The target is a putative acetyltransferase from Corynebacterium, possibly a single domain of it. Its site is mostly helical, with a hydrophobic patch on one stretch and an exposed arginine and a loop aspartate nearby.

Target sequence: MHIEELRASQIPEVVQLWHDAGLTRPWNDPAADARQALATETSTVLVAVENDAIIASVMVGFDGHKGWVYYVAVAPGQQGRGLGRIIMDAAIKWLEKFEAVELMLLVREGNEQVQGFYESLGFGRDEVFVMSRRLQS

Starting binder, an 82-residue minibinder: MREMTEGERAYFASVFREYFRARRNLREARRKGSSPDLISAYERAFAFAERQFDEALAVAKERGLAENFYNFAREVEREMEQ

Structure prediction before any mutation:
Amino acid sequence: MHIEELRASQIPEVVQLWHDAGLTRPWNDPAADARQALATETSTVLVAVENDAIIASVMVGFDGHKGWVYYVAVAPGQQGRGLGRIIMDAAIKWLEKFEAVELMLLVREGNEQVQGFYESLGFGRDEVFVMSRRLQS
Amino acid sequence: MREMTEGERAYFASVFREYFRARRNLREARRKGSSPDLISAYERAFAFAERQFDEALAVAKERGLAENFYNFAREVEREMEQ
């Protein structure tokens, strides 16, 4: 098993992973998200590869202020191997070149299992709300 | 010829949509006589979309999907023109 930056040729497989992990919606465009992350100098997608298969992923970026992750996925059937910790550690290492001091992520309200996972990695829950506004038609 | 997977269709569709959108934006800006700075920005966006299209084509060829790729590109183009 090794960690690498996603290549464009692997986008079909990482999008399939995200779908299989329940991270996609019919109205979203995860392939475009991957392409944009790879094209942006301050972001990327990291993948864990074993036997030519993608078994975990994280999209990681630095917005000039804080680090962020999205699309954190472990392949169904690969859980219980510590892959979530491994891929998150890789994201943190990747952020070192930006001297980021904080890493942010969003957890859907009520998802206690996912919240517990991130707490085991040292994340704390902030007392804030996310406000959002669609900017494109 | 095998069918494309869901992931393959998603990847190719995303490349095609950006390619045709970037091409349209550039053509429209030229037709409208937009500023040189705006035209240059659209030219760079289209050049980038062309490289990603070529990269996706290479992936399709490696997977034996070149005919599916071109057929699907034409479908996406038609849908975007409607």
């Amino acid at each position: 098993m090794h960690i690498e930056e996603l290549r464009a040729s692997q986008i079909p497989e990482v999008v399939q992973l995200w779908h299989d992990a329940g991270l996609t919606r019919p109205w979203n465009d995860p392939a475009a998200d991957a392409r944009q992350a790879l094209a942006t100098e301050t972001s990327t997608v990291l993948v864990a590869v074993e036997n030519d298969a993608i078994i975990a992923s994280v999209m990681v970026g630095f917005d000039g202020h804080k680090g962020w992750v999205y699309y954190v996925a472990v392949a169904p059937g690969q859980q219980g191997r510590g892959l979530g910790r491994i891929i998150m550690d890789a994201a943190i290492k990747w952020l070192e070149k930006f001297e980021a001091v904080e890493l942010m992520l969003l957890v859907r309200e009520g998802n206690e299992q996912v919240q517990g996972f991130y707490e085991s990695l040292g994340f704390g829950r902030d007392e804030v709300f996310v406000m959002s506004r669609r900017l494109q038609s | 010829m095998r069918e494309m997977t869901e992931g393959e269709r998603a990847y190719f569709a995303s490349v095609f949509r950006e390619y045709f959108r970037a091409r349209r934006n550039l053509r429209e800006a030229r037709r409208k006589g937009s500023s040189p700075d705006l035209i240059s920005a659209y030219e760079r966006a289209f050049a980038f979309a062309e490289r990603q299209f070529d990269e996706a084509l290479a992936v399709a060829k490696e997977r034996g999907l070149a005919e599916n790729f071109y057929n699907f590109a034409r479908e996406v183009e038609r849908e975007m023109e409607q």

Binder helix 1 lay across target I11, P12, D29, A31 and R35, while helix 2 reached target A8, S9, P12, E13, R35 and A39. All structures and changes in binding described here were computed, not measured. Substitutions refer to the binder, and each candidate was compared with its parent sequence, the best design up to that point.

## Candidate 1

Relative to the parent sequence, G7->A/Y11->E/Q52->G made the predicted interaction much weaker. No reliable pose emerged. Binder Y11 had packed against target I11, P12 and R35, and glutamate put a charge in place of that ring. Glycine removed binder Q52's hydrogen bond to target R35, while alanine added bulk near target P12 and Q16. Any of these could have contributed.

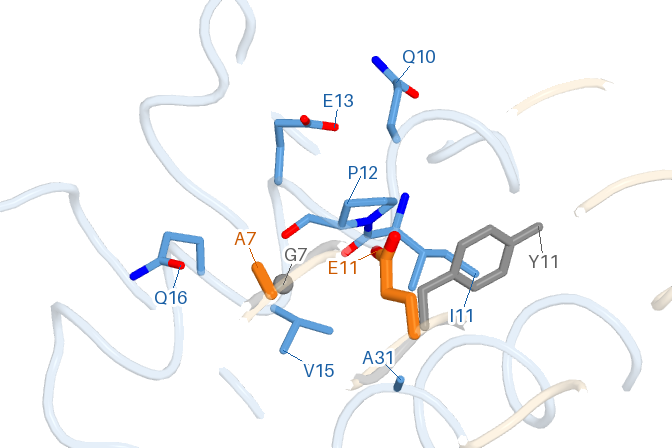
Y11->E and G7->A overlaid on the parent pose near target I11, P12 and Q16, with old side chains gray, new ones orange and target residues blue. In every panel, a dashed line is a polar contact in that particular model; the text counts only contacts that most of the models share.

## Candidate 2

The F48->M/E55->D/R63->K variant, built from the parent sequence, was predicted to be by far the weaker binder. Its placement was uncertain. On helix 2, F48 had rested on target A39 and E55 on target A8. Binder R63 had hydrogen-bonded to the target S9 backbone, covered P12 and paired with E13. Lysine keeps the charge but may not span all three.

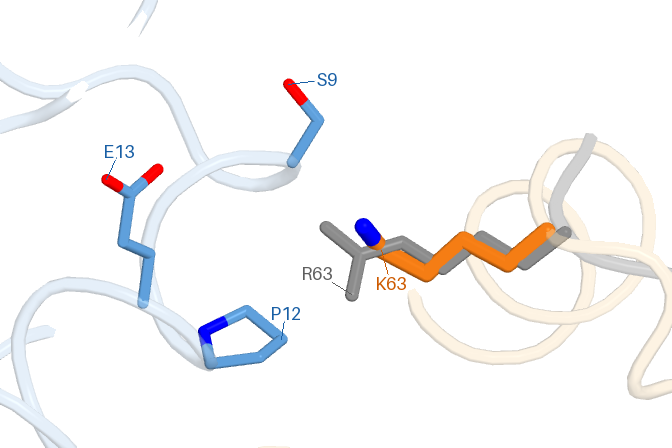
R63->K beside target S9, P12 and E13.

## Candidate 3

The A10->I/Y11->A/F48->Y form was expected to grip the target less tightly. The model could not place it reliably. Alanine removed the ring covering target I11 and P12, a plausible cost, though binder position 10 also grew near target V15 and position 48 gained a hydroxyl near target A39.

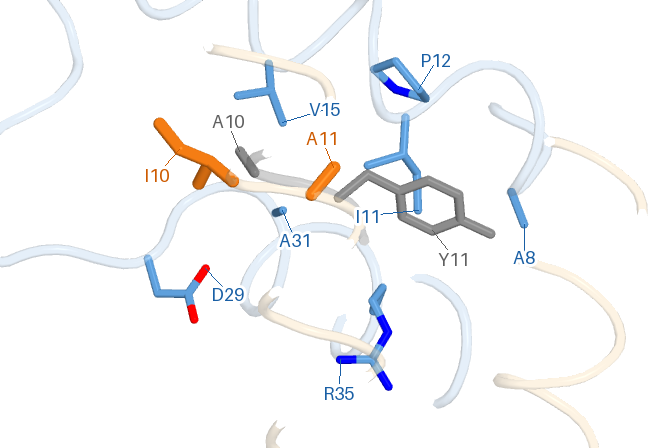
Y11->A and A10->I overlaid on the parent pose near target I11, P12, V15 and R35.

## Candidate 4

The A10->V/R17->Y/E55->R variant probably bound far less strongly, by prediction. It had no dependable pose. Tyrosine could not keep binder R17's salt bridge to target D29, and arginine reversed the charge beside target A8. Valine enlarged a side chain that had only grazed target V15 and A31. The three effects could not be separated.

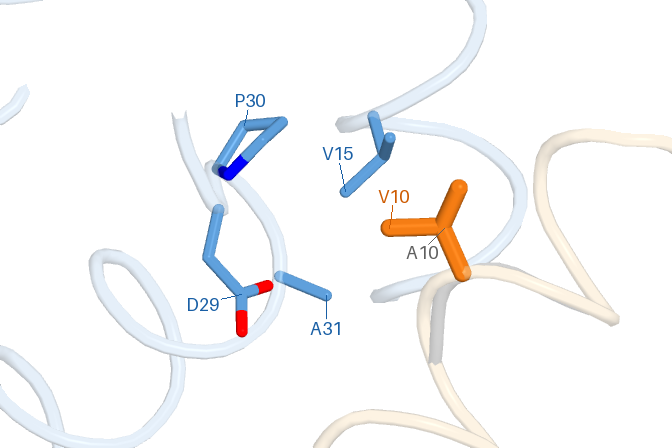
A10->V overlaid on the parent pose near target V15, P30 and A31.

## Candidate 5

Were the binder to take on E8->V/Y11->F/Q52->H, the predicted result would be a large loss of binding. No clear pose was found. Valine removed a like charge near target E13 and phenylalanine kept a ring for target I11 and P12, so the loss was not obvious from the contacts. Binder E8's packing on target P12, the tyrosine hydroxyl or Q52's hydrogen bond to target R35 may have mattered.

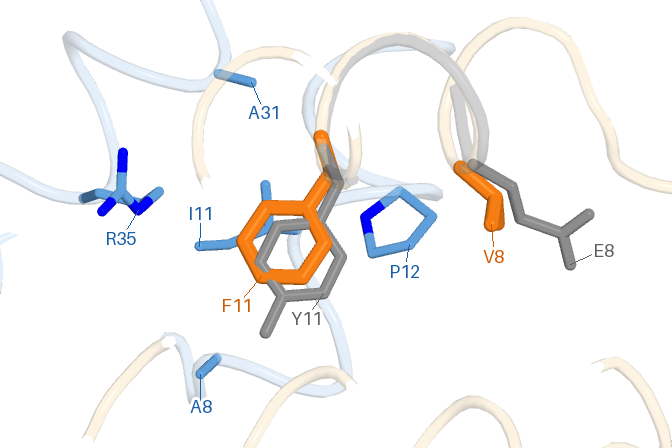
Y11->F and E8->V overlaid on the parent pose near target I11, P12 and R35.

## Candidate 6

For E18->S, the computed verdict was stabilizing for binding. Binder E18, on helix 1, had hardly reached target R35 despite their opposite charges, whereas serine hydrogen-bonded to it. The short hydroxyl side chain apparently suited the spacing better than a long, flexible acid. This became the parent sequence.

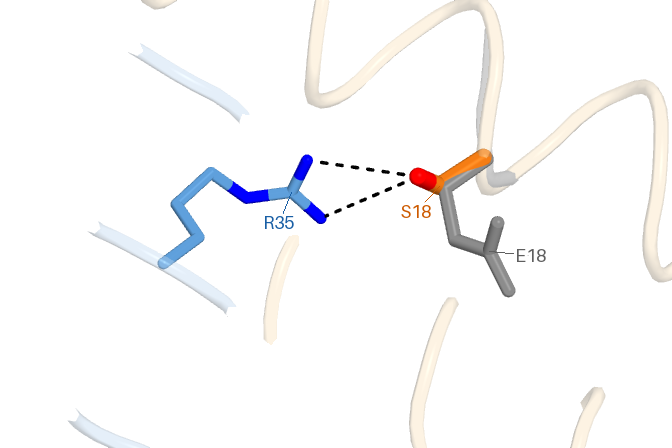
E18->S beside target R35.

## Candidate 7

Relative to the new parent sequence, Y11->H weakened the predicted interaction sharply. The variant had no trustworthy pose. As a lone substitution, it showed that binder position 11 mattered in itself. Histidine is smaller and more polar than tyrosine, and probably covered target I11, P12 and R35 poorly.

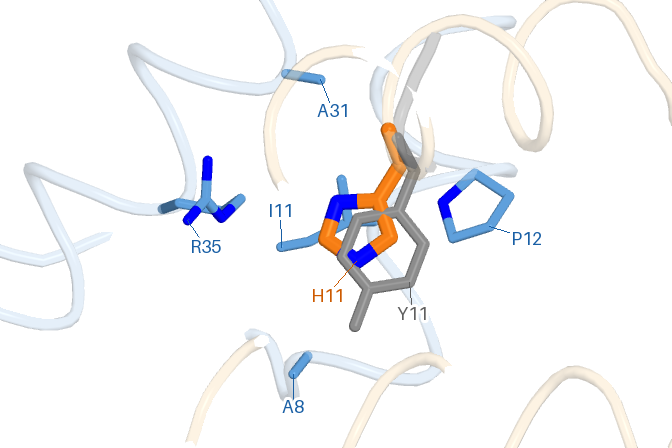
Y11->H overlaid on the parent pose near target I11, P12 and R35.

## Candidate 8

Built from the same parent, S14->N was predicted to be a much weaker binder. Its position on the target was unresolved. Binder S14 had nestled against target A31 and A32 and hydrogen-bonded to R35 through both backbone and side chain. Asparagine can also form hydrogen bonds, but likely needed more room.

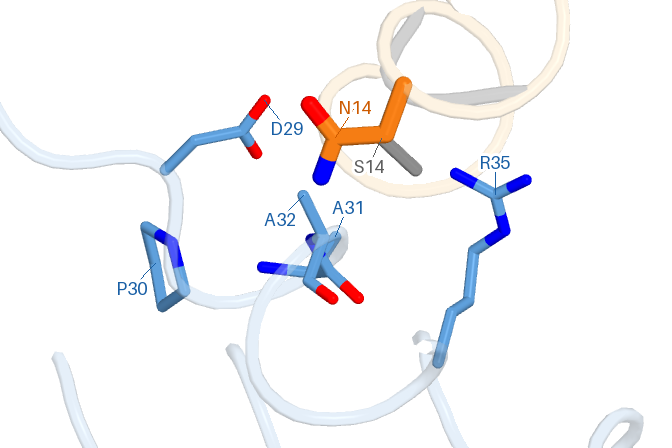
S14->N overlaid on the parent pose near target A31, A32 and R35.

## Candidate 9

The G7->L/A10->F/V15->Q form gripped the target far less tightly in the model. No convincing pose remained. Binder G7 had skimmed target P12 and Q16, and A10 had skimmed V15 and A31, so large replacements may have held the helix away. Glutamine also replaced the binder's nonpolar V15, which had packed on target R35.

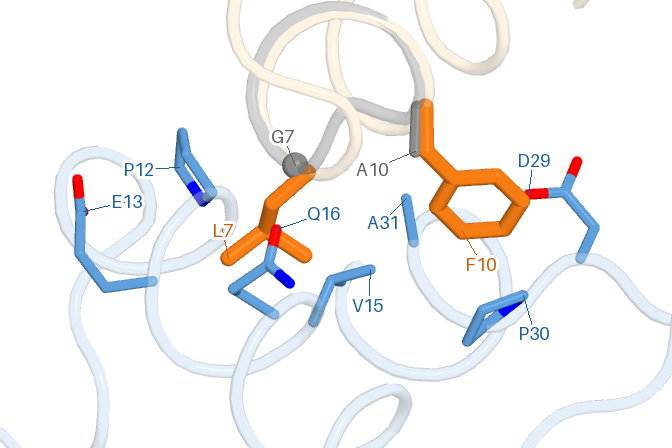
A10->F and G7->L overlaid on the parent pose near target P12, V15, Q16 and A31.

## Candidate 10

The Y11->R/S14->T/R17->P variant was expected to bind much less strongly. It could not be placed with confidence. Arginine brought a positive charge near target R35, and threonine added a branch against target A31 and A32. Proline removed the salt bridge to target D29 and may have distorted helix 1.

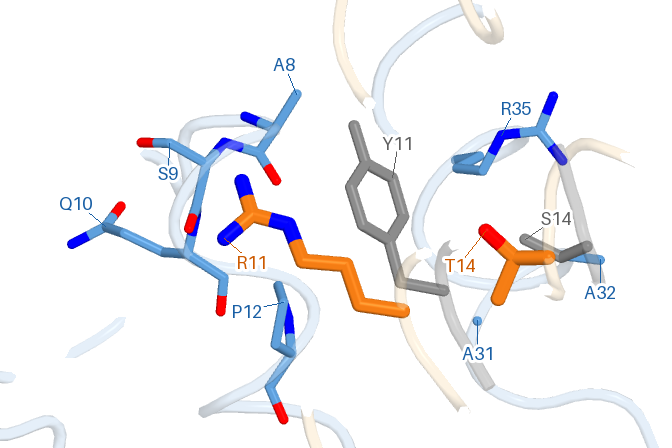
S14->T and Y11->R overlaid on the parent pose near target P12, A31, A32 and R35.

## Candidate 11

Taking on E6->N/Y42->K/Q52->N gave a predicted improvement in binding. The shorter N52 packed on target R35 instead of hydrogen-bonding to it. Binder S14 traded its packing on target A31 and A32 for hydrogen bonds to D29 and the A32 backbone, and binder Y11 stopped packing on target R35.

Binder position 6 still only brushed target Q16, and position 42 made no lasting contact. The rearrangement around S14 may explain the gain, but no single substitution could be credited. All three entered the parent sequence.

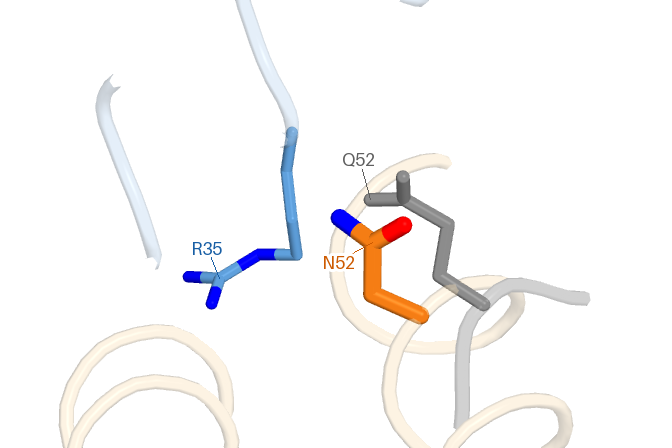
Q52->N beside target R35.

## Candidate 12

For S14->D/N68->E/E75->W, the computed verdict was strongly destabilizing for binding. Binder D14 formed a salt bridge with target R35 and packed on A31, A32 and R35, but it lost serine's bonds to D29 and A32 and sat close to D29's like charge. Binder G7 lost a backbone hydrogen bond to target Q16, and binder V15 and N52 came off target R35. The two helix 3 positions made no steady contact, so aspartate was the likeliest cause.

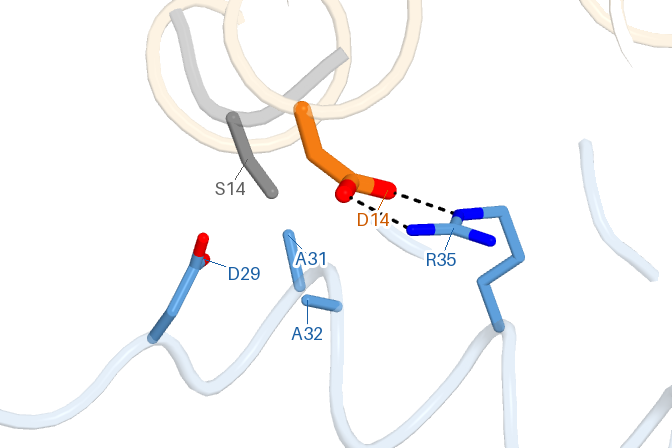
S14->D among target D29, A31, A32 and R35.

## Candidate 13

Against the parent sequence, Y11->T/S18->T/N52->S made the predicted interaction far weaker. No firm pose emerged. Threonine offered much less surface than tyrosine to target I11 and P12. The other two substitutions altered side chains holding target R35, adding a branch at binder position 18 and shortening position 52.

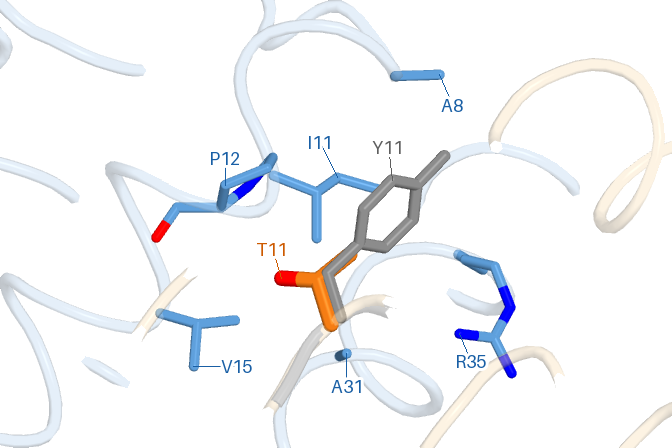
Y11->T overlaid on the parent pose near target I11, P12 and R35.

## Candidate 14

The A10->V/S14->D/N52->Q variant was modelled as a much weaker binder than its parent. Its pose was unreliable. Aspartate again replaced the serine that bonded to target D29, A32 and R35, making it a reasonable suspect. However, valine near target V15 and the restored glutamine near target R35 were not tested separately.

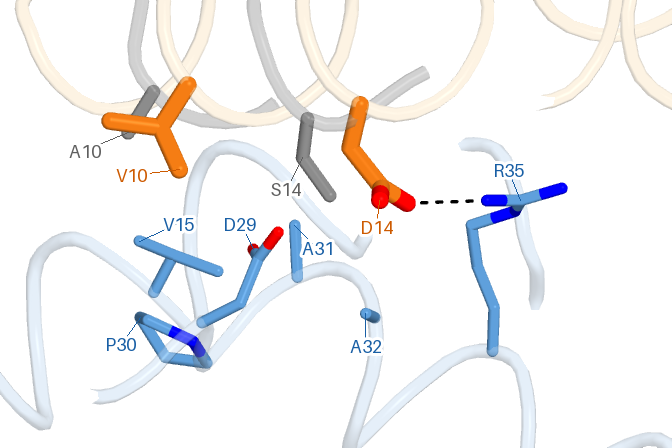
S14->D and A10->V near target V15, D29, A32 and R35.

## Candidate 15

The E8->W/V59->Q/R63->H form was predicted to hold the target far less tightly. The model settled on no pose. Histidine is shorter than arginine and mostly uncharged, so it was unlikely to keep the bonds to target S9 and E13. Tryptophan added bulk at target P12, and glutamine replaced the valine packed on target S9.

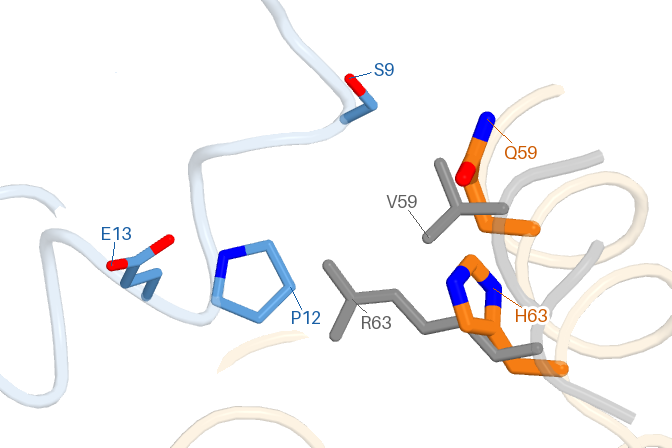
R63->H and V59->Q beside target S9, P12 and E13.

## Candidate 16

The S14->K variant probably bound much less strongly, according to the calculation. It lacked a credible pose. Lysine might have paired with target D29, but it placed a long, positive side chain beside target R35. The failures of both lysine and asparagine alone suggested that binder position 14 had little spare room.

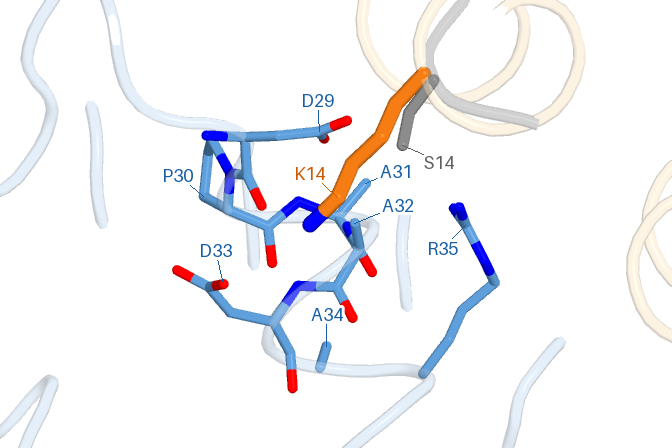
S14->K overlaid on the parent pose near target D29, A32 and R35.

## Candidate 17

Adopting N52->W brought a large predicted loss of binding. Tryptophan packed on target A31 and A32 as well as R35, and binder F48 also gained contact with that arginine. Yet binder S14 and S18 lost their hydrogen bonds to target R35, and binder V15 lost its packing there. The bulky ring seemed to pull the arginine from its partners, at a cost the added packing did not repay.

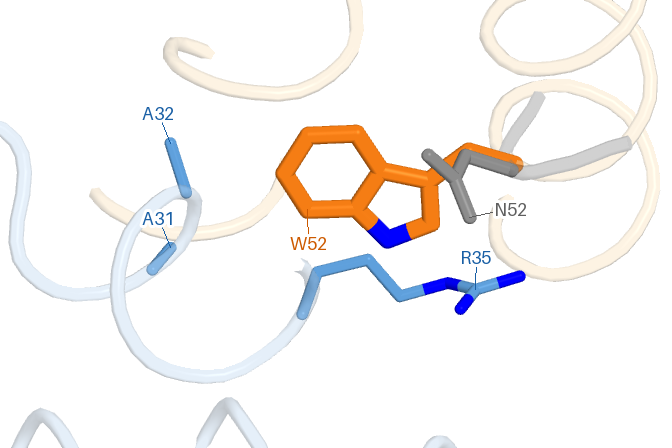
N52->W against target A31, A32 and R35.

## Candidate 18

For A10->V/A58->E/N68->Q, the computed verdict was stabilizing for binding. Binder V10 packed on target V15, which alanine had only grazed, and binder N6 gained a hydrogen bond to target Q16. Neither E58 nor Q68 made a steady contact. The hydrophobic pairing was a plausible source of the gain, although A10->V was never tested alone and had appeared in two unsuccessful combinations. All three substitutions were kept.

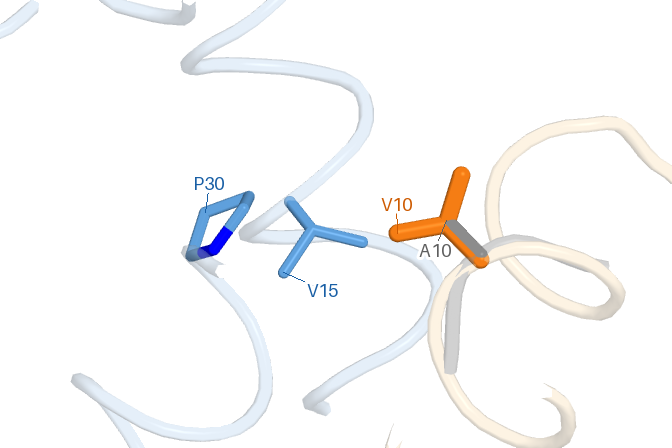
A10->V beside target V15 and P30.

## The resulting design

Candidate 18 was the best design overall, with a confidently modelled interface and predicted binding far better than the start. It carried E6->N/A10->V/E18->S/Y42->K/Q52->N/A58->E/N68->Q.

Final sequence: MREMTNGERVYFASVFRSYFRARRNLREARRKGSSPDLISAKERAFAFAERNFDEALEVAKERGLAEQFYNFAREVEREMEQ

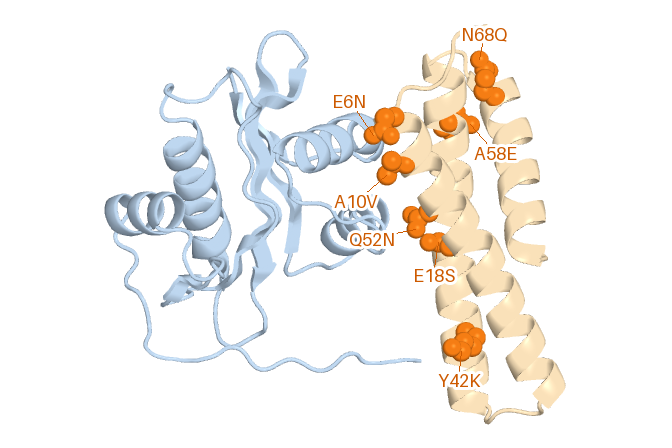
The final complex, with the target pale blue, the binder pale orange and side chains that differ from the start as orange spheres.

## What the target wants

The predictions favored small side chains around target R35: hydrogen-bonding serines at binder positions 14 and 18, with binder V15 and N52 packed alongside. S14 also bonded to target D29 and A32, and every candidate that replaced it fared much worse.

On the target's hydrophobic patch, they favored tyrosine at binder position 11, over I11 and P12, and a modest nonpolar residue such as valine at position 10, against V15. Binder N6 and G7 bonded to target Q16. On helix 2, R63 tied together target S9, P12 and E13, while F48, E55 and V59 supplied packing, though these were only ever changed in combinations.

The predictions argued against a larger or charged residue at binder position 14, a smaller or more polar one at 11, and a bulky ring at 52. Neither a new salt bridge nor extra packing paid off when the existing contacts around target R35 were disrupted.